Engineer: Which surface does the binder cover? The target is a SKP1-like protein from Ziziphus jujuba: MYTMFASSTNGINVVKLRSSDHKIFIMDEAMAVKSKTIKDMFEDCMDDDLIPIPNINVKTLCRIIKRCKNHTDNKITIEKLKKLDDELVPINPDILYDLIPAANYLNIKDLLDQGIQRAANMMKSKSPKEIHLICNIQNDFTY

The starting design is a 78-residue minibinder: NDDDDDDDEEEELEEIYEIIHELFDLLDNNDYKKFKKLYKKYKKRFKRMLKKSKSKKVKRLIEFFLLIMKYIKEKLDD

Computed backbone of the complex, before any changes:
Amino acid sequence: MYTMFASSTNGINVVKLRSSDHKIFIMDEAMAVKSKTIKDMFEDCMDDDLIPIPNINVKTLCRIIKRCKNHTDNKITIEKLKKLDDELVPINPDILYDLIPAANYLNIKDLLDQGIQRAANMMKSKSPKEIHLICNIQNDFTY
Amino acid sequence: NDDDDDDDEEEELEEIYEIIHELFDLLDNNDYKKFKKLYKKYKKRFKRMLKKSKSKKVKRLIEFFLLIMKYIKEKLDD
């Protein structure tokens, strides 16, 4: 419950983000610079400003933030990082459909590349009817 | 905004699925030259559909595939 918000005193600067469905996330600056979009918004705003992230819901933003954290953590081996990415960027059309546009908006190139490769692999050797089935799986709950 | 969109939406979605199938079929057959040619044609078509369509679902699907096709085209250029 009680928390210390002293970004400068901890030696770690933090960025506050708000998803399109109005959830608040805190990430350190090292993770934030992986997104050129967030970096540019942070540099243009006052330090304690909340950065709204339009069109990216809480589920997708949380997944992106976890991936960014893993990719900035020097203590994670390359092999473990691959396993974590398999969980966070799975071959799942519902997830990739939200994740790929979000990675593009946030300008996180390695995530975008990873997501697109997996989405493209799903589409190979598919008929139009099969592509319809893959792409028609959109589980957006209205909030 | 949902009443006159249902018939247009289904027709637009069917066109999108046919285009994506054609492009990926070319990739499956390693016909990258024809893929790049049709990519330019269908990129223009998708941009026109984005301006015309009243369906958020169609627009999101087009934006999704435009990202994928652009990435693939760029990798083929490398």
């Amino acid at each position: 419950m009680y928390t210390m918000f002293a970004s400068s005193t901890n030696g770690i600067n933090v960025v506050k983000l708000r998803s399109s469905d109005h959830k608040i996330f805190i990430m350190d600056e090292a993770m934030a610079v992986k997104s050129k979009t967030i970096k540019d918004m942070f540099e243009d705003c006052m330090d304690d400003d909340l950065i709204p992230i339009p069109n990216i819901n809480v589920k997708t933003l949380c997944r992106i933030i976890k991936r960014c954290k893993n990719h900035t953590d020097n203590k994670i081996t390359i092999e473990k990082l691959k396993k974590l990415d398999d969980e966070l960027v799975p071959i799942n059309p519902d997830i990739l459909y939200d994740l790929i546009p979000a990675a593009n908006y946030l300008n996180i190139k390695d995530l975008l590349d990873q997501g697109i490769q997996r989405a493209a692999n799903m589409m190979k050797s598919k008929s139009p009817k099969e592509i319809h089935l893959i792409c028609n799986i959109q589980n957006d709950f209205t909030y | 905004n949902d009443d006159d969109d249902d018939d247009d939406e289904e027709e637009e979605l069917e066109e999108i699925y046919e285009i994506i199938h054609e492009l990926f079929d070319l990739l499956d057959n390693n016909d990258y030259k024809k893929f790049k040619k049709l990519y330019k044609k269908y990129k223009k078509r998708f941009k026109r559909m984005l301006k015309k369509s009243k369906s958020k679902k169609v627009k999101r699907l087009i934006e999704f595939f435009l990202l994928i096709m652009k990435y693939i085209k760029e990798k083929l250029d490398d």

Analyst: It covers a largely helical, hydrophobic stretch. Binder helix 1 lies against target residues A120 to H132, including the K124–S127 loop, while helix 3 reaches Y97, D98, I100, I116, M123 and C135. All structures and outcomes here are computed, so they are plausible but untested by experiment.

Engineer: What does F24Y+F64I do?

Analyst: It is predicted to weaken binding greatly. Binder residue 24 leaves target A120 and M123 for K124, and I64 keeps target Y97 but loses I100. The binder shifts, losing hydrogen bonds to Y97 and the S125 backbone. Either the added hydroxyl or the lost ring could be responsible.

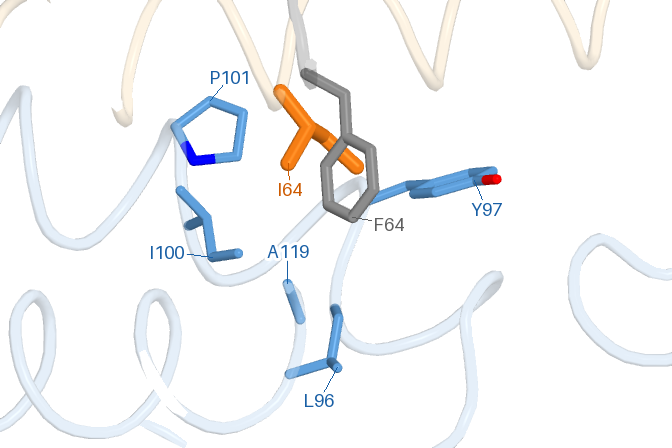
Close-up of F64I by target L96, Y97, I100, P101 and A119, with the old side chain gray, the new one orange and target residues blue. The close-ups each come from a single predicted structure, whose polar contacts are dashed; the text counts only contacts that most of the models share.

Engineer: And R60N, in helix 3?

Analyst: This variant badly underperforms in silico. The binder's R60 rests on target Y97 and forms a salt bridge with D98, which short, neutral asparagine cannot do. The model finds no reliable placement, so the new contacts are unknown.

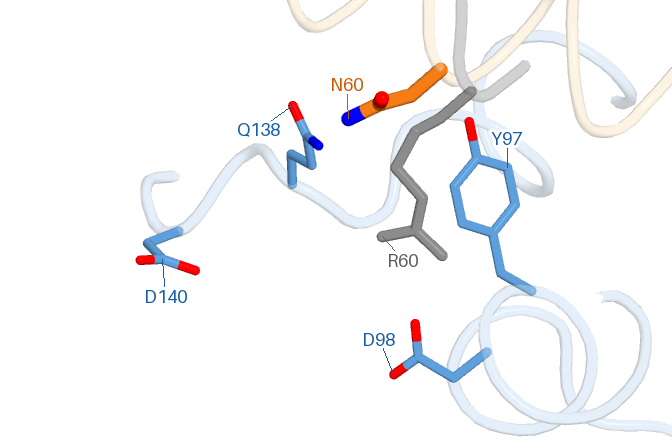
Close-up of R60N with target Y97, D98, Q138 and D140.

Engineer: How does L61I+F64M fare?

Analyst: It is predicted to bind worse. The binder's I61 still touches target Y97 but loses its backbone hydrogen bond there and its contact with C135. M64 retains Y97 and I100 and adds M123, yet the binder moves, and its F65 also leaves C135. Branching at 61 or flexibility at 64 may disturb the fit.

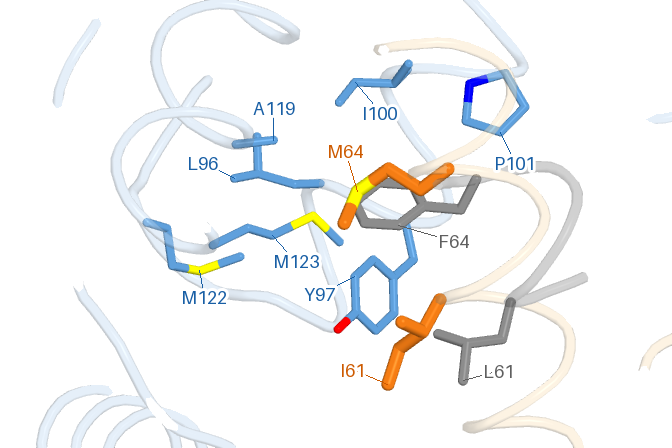
Close-up of L61I+F64M with target L96, Y97, I100, P101, A119, M122 and M123.

Engineer: What about I72V?

Analyst: The mutation is predicted to impair binding. Isoleucine and valine both merely graze target A120, so the contacts do not explain it.

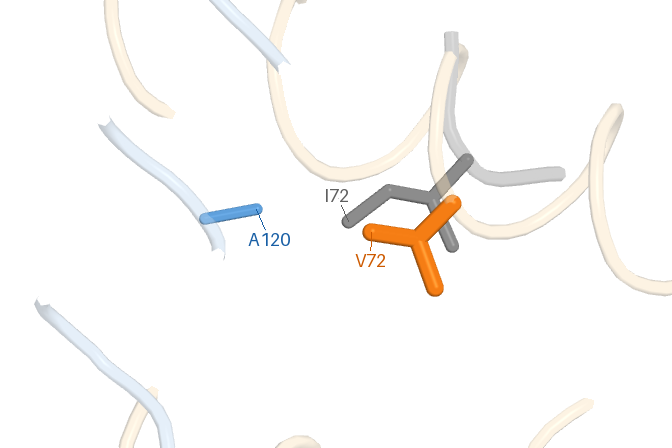
Close-up of I72V with target A120.

Engineer: What comes of H21F, in helix 1?

Analyst: Predicted binding is essentially unchanged. The binder's H21 hydrogen-bonds to the backbone of target K126. Phenylalanine gives that up, stays against S127 and P128, and adds I131, perhaps an even trade. The starting design remains the parent sequence.

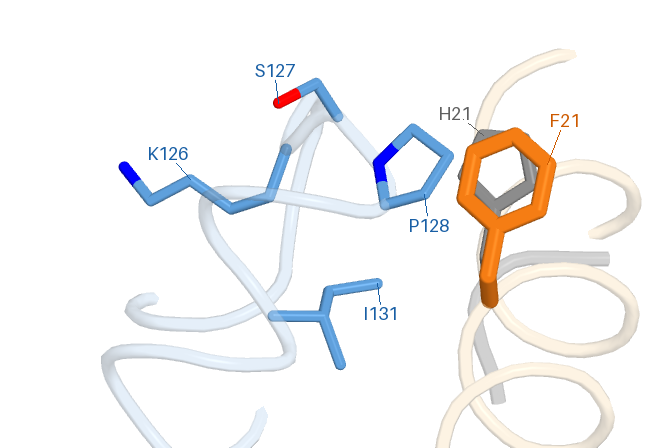
Close-up of H21F with target K126, S127, P128 and I131.

Engineer: And Y17F?

Analyst: It is predicted to bind more tightly and becomes the parent sequence. Without its hydroxyl, the ring keeps target I131 and H132 and exchanges P128 for C135, suggesting that this patch favors a nonpolar ring. Elsewhere, binder Y71 leaves target Q117 and hydrogen-bonds to D113, which also gains a salt bridge with binder K75.

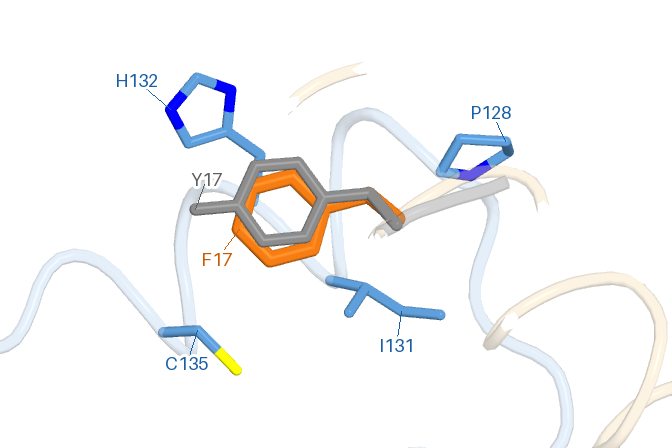
Close-up of Y17F with target P128, I131, H132 and C135.

Engineer: What does D2N do?

Analyst: It performs about like the parent sequence in silico. Neither side chain has lasting contact with the target, so removing this charge probably matters little.

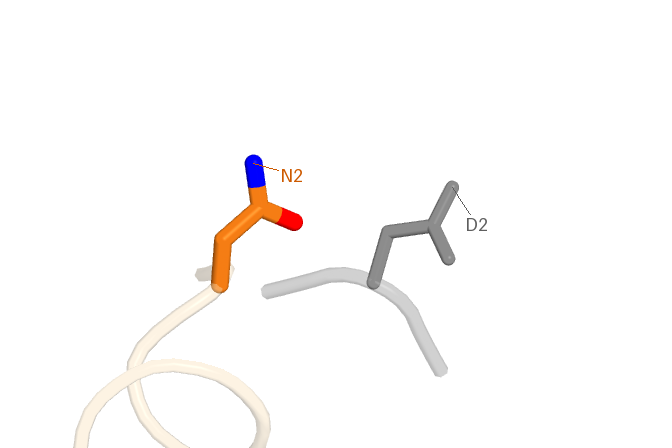
Close-up of D2N, with the old binder laid onto the new pose and no target residue near enough to draw.

Engineer: How about D28E?

Analyst: No real change in binding is predicted. The longer acid keeps the hydrogen bonds to target S125 and its backbone, while leaning on S125 instead of K124. The loop seems to accept either length. The parent sequence stays as it is.

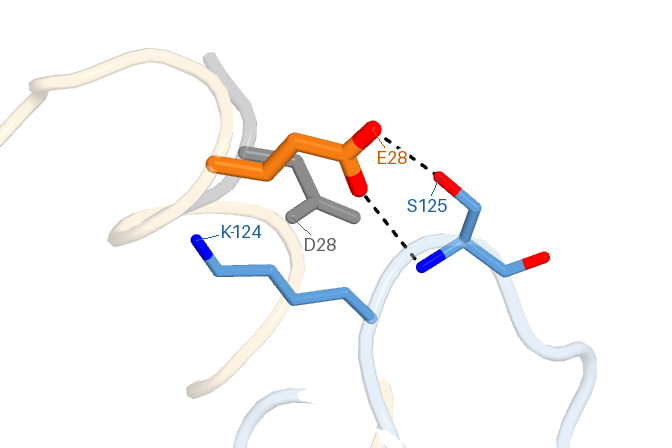
Close-up of D28E with target K124 and S125.

Engineer: And D3E+D28E?

Analyst: This variant comes out level with the parent sequence in silico and is not kept. Binder residue 3 has no stable target contact as either acid, and E28 again preserves the hydrogen bonds to target S125.

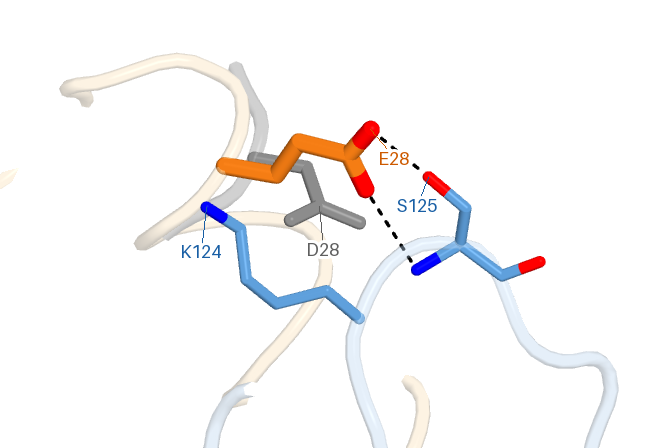
Close-up of D28E with target K124 and S125.

Engineer: What happens with D3W+F64M?

Analyst: It is predicted to bind much more weakly. The binder's W3 finds no steady partner. M64 gives up target P101 and reaches L96, A119 and M123, but the binder shifts, pulling its F17 off H132 and C135. Both variants with M64 move, which hints that methionine seats the binder differently, though neither isolates it.

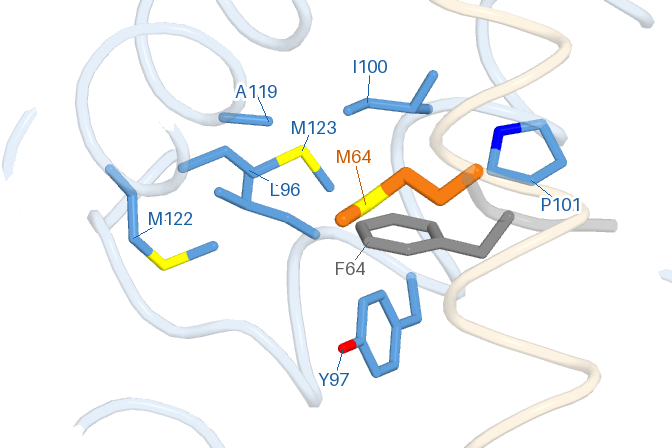
Close-up of F64M with target L96, Y97, I100, P101, A119, M122 and M123.

Engineer: What about F65H+Y71I?

Analyst: The pair is predicted to impair binding severely. The more polar H65 keeps target M123 but loses C135. I71 cannot hydrogen-bond to target D113 and lands by I100, P101, N104 and L112 as the binder is displaced. Helix 1 loses contacts too. Either mutation could drive this.

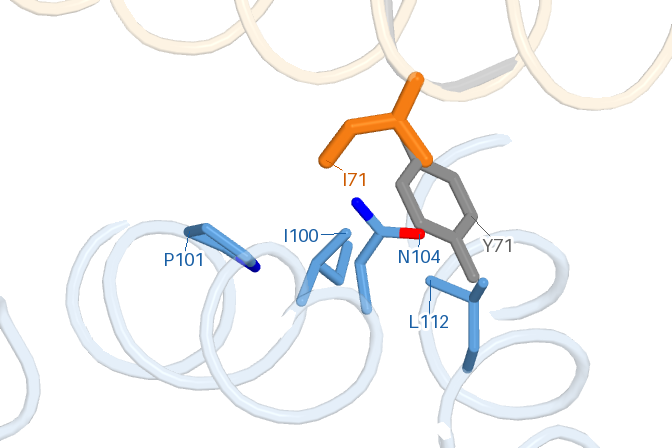
Close-up of Y71I with target I100, P101, N104 and L112, with the old binder laid onto the new pose.

Engineer: How does R60N behave now that the parent sequence has F17?

Analyst: It is predicted to weaken binding. N60 holds neither target Y97 nor D98, and binder L61 loses its backbone hydrogen bond to Y97. Arginine's reach and charge appear useful here.

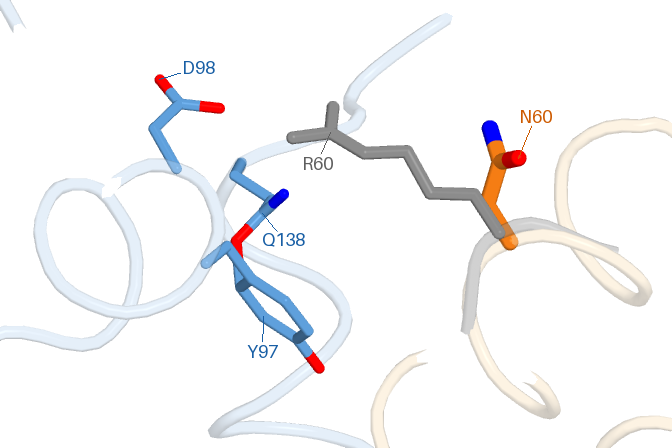
Close-up of R60N with target Y97, D98 and Q138.

Engineer: And D28E+F64W?

Analyst: It outperforms the parent sequence in silico, and both mutations are carried forward. Tryptophan keeps phenylalanine's contacts with target Y97, I100 and P101 and extends to L96, A119 and M123, while its ring NH can supply the new hydrogen bond to the L96 backbone. E28 still holds target S125. Since D28E alone is neutral, W64 probably accounts for the gain, filling the hydrophobic pocket without shifting the binder.

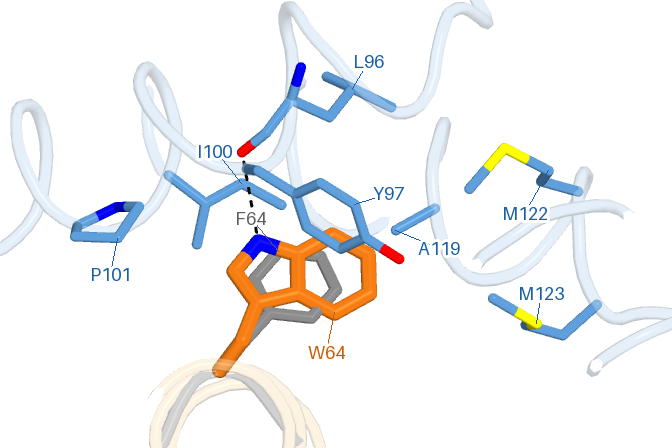
Close-up of F64W with target L96, Y97, I100, P101, A119, M122 and M123.

Engineer: What does R60E do?

Analyst: This variant is predicted to bind worse. The salt bridge to target D98 disappears, and E60 makes no lasting contact. Glutamate may be repelled, but asparagine's results suggest that losing arginine is costly enough.

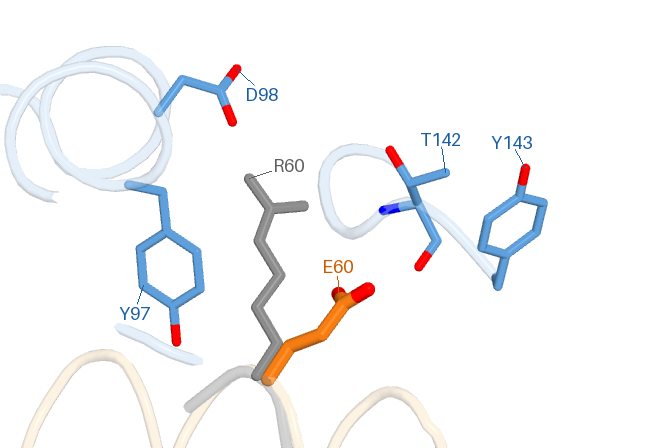
Close-up of R60E with target Y97, D98, T142 and Y143.

Engineer: How about F17Q?

Analyst: Binding is predicted to weaken sharply. Glutamine stays against target I131, H132 and C135 and even hydrogen-bonds to H132, but loses P128, which F17 touches in this parent sequence. Binder E18 also leaves P128, and E28 loses its bond to the S125 backbone. A polar bond apparently cannot replace the ring's nonpolar surface.

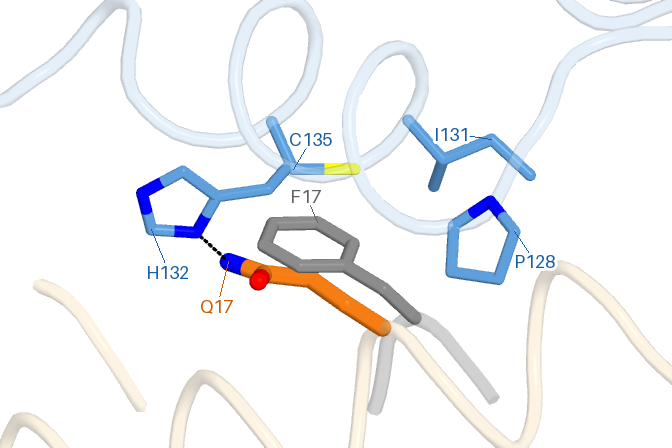
Close-up of F17Q with target P128, I131, H132 and C135.

Engineer: And D6E+I72K?

Analyst: It underperforms by a wide margin in silico. Binder residue 6 has no steady target contact either way. I72 just brushes target I116, and K72 only skims I116, Q117 and A120, yet the binder shifts and its F17 leaves H132 and C135. A charge beside that largely nonpolar surface may be unwelcome, but the mutations are not separated.

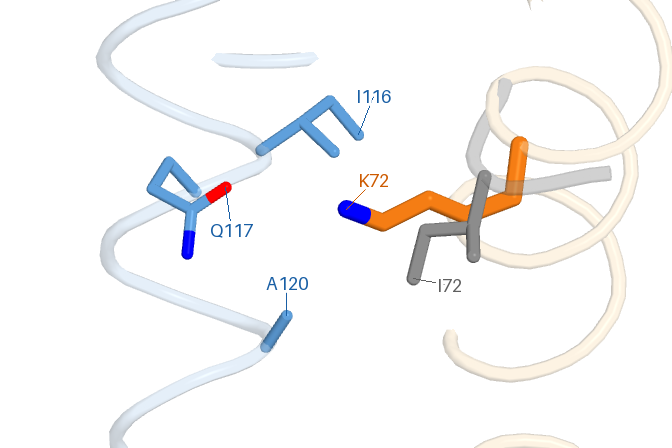
Close-up of I72K with target I116, Q117 and A120.

Engineer: Which design is best overall?

Analyst: The one carrying Y17F+D28E+F64W, which has a confidently modelled interface and is predicted to bind better than the start: NDDDDDDDEEEELEEIFEIIHELFDLLENNDYKKFKKLYKKYKKRFKRMLKKSKSKKVKRLIEWFLLIMKYIKEKLDD

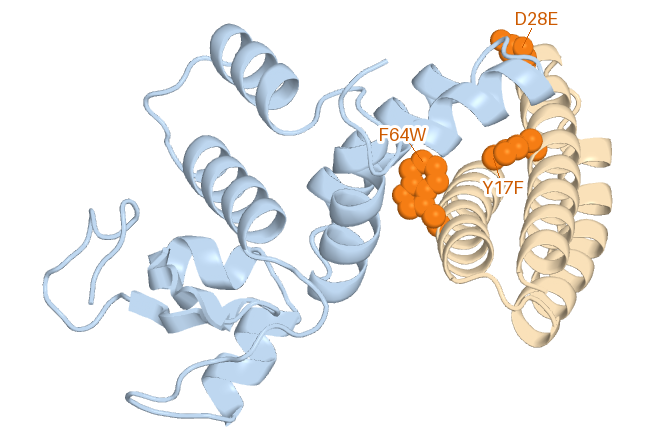
The whole final complex, with the target pale blue, the binder pale orange and side chains that differ from the start as orange spheres.

Engineer: So what does this target want from a binder?

Analyst: The predictions favor aromatic anchors at binder positions 17 and 64: phenylalanine against target P128, I131, H132 and C135, and tryptophan among L96, Y97, I100 and M123. Around them, they favor arginine at 60 for target D98, while either acid at 28 suits S125. Position 21 accepts histidine or phenylalanine, and the conservative changes at 2 and 3 make little difference.

Binder F24, L61, F65 and Y71 are worth keeping, although they change only in paired mutations, and so is I72, despite its slight contact. The predictions argue against glutamine at 17, a neutral amide or acid at 60 and, less certainly, nonaromatic residues at 64. New contacts do not seem to pay when they come with a shift that loosens existing ones.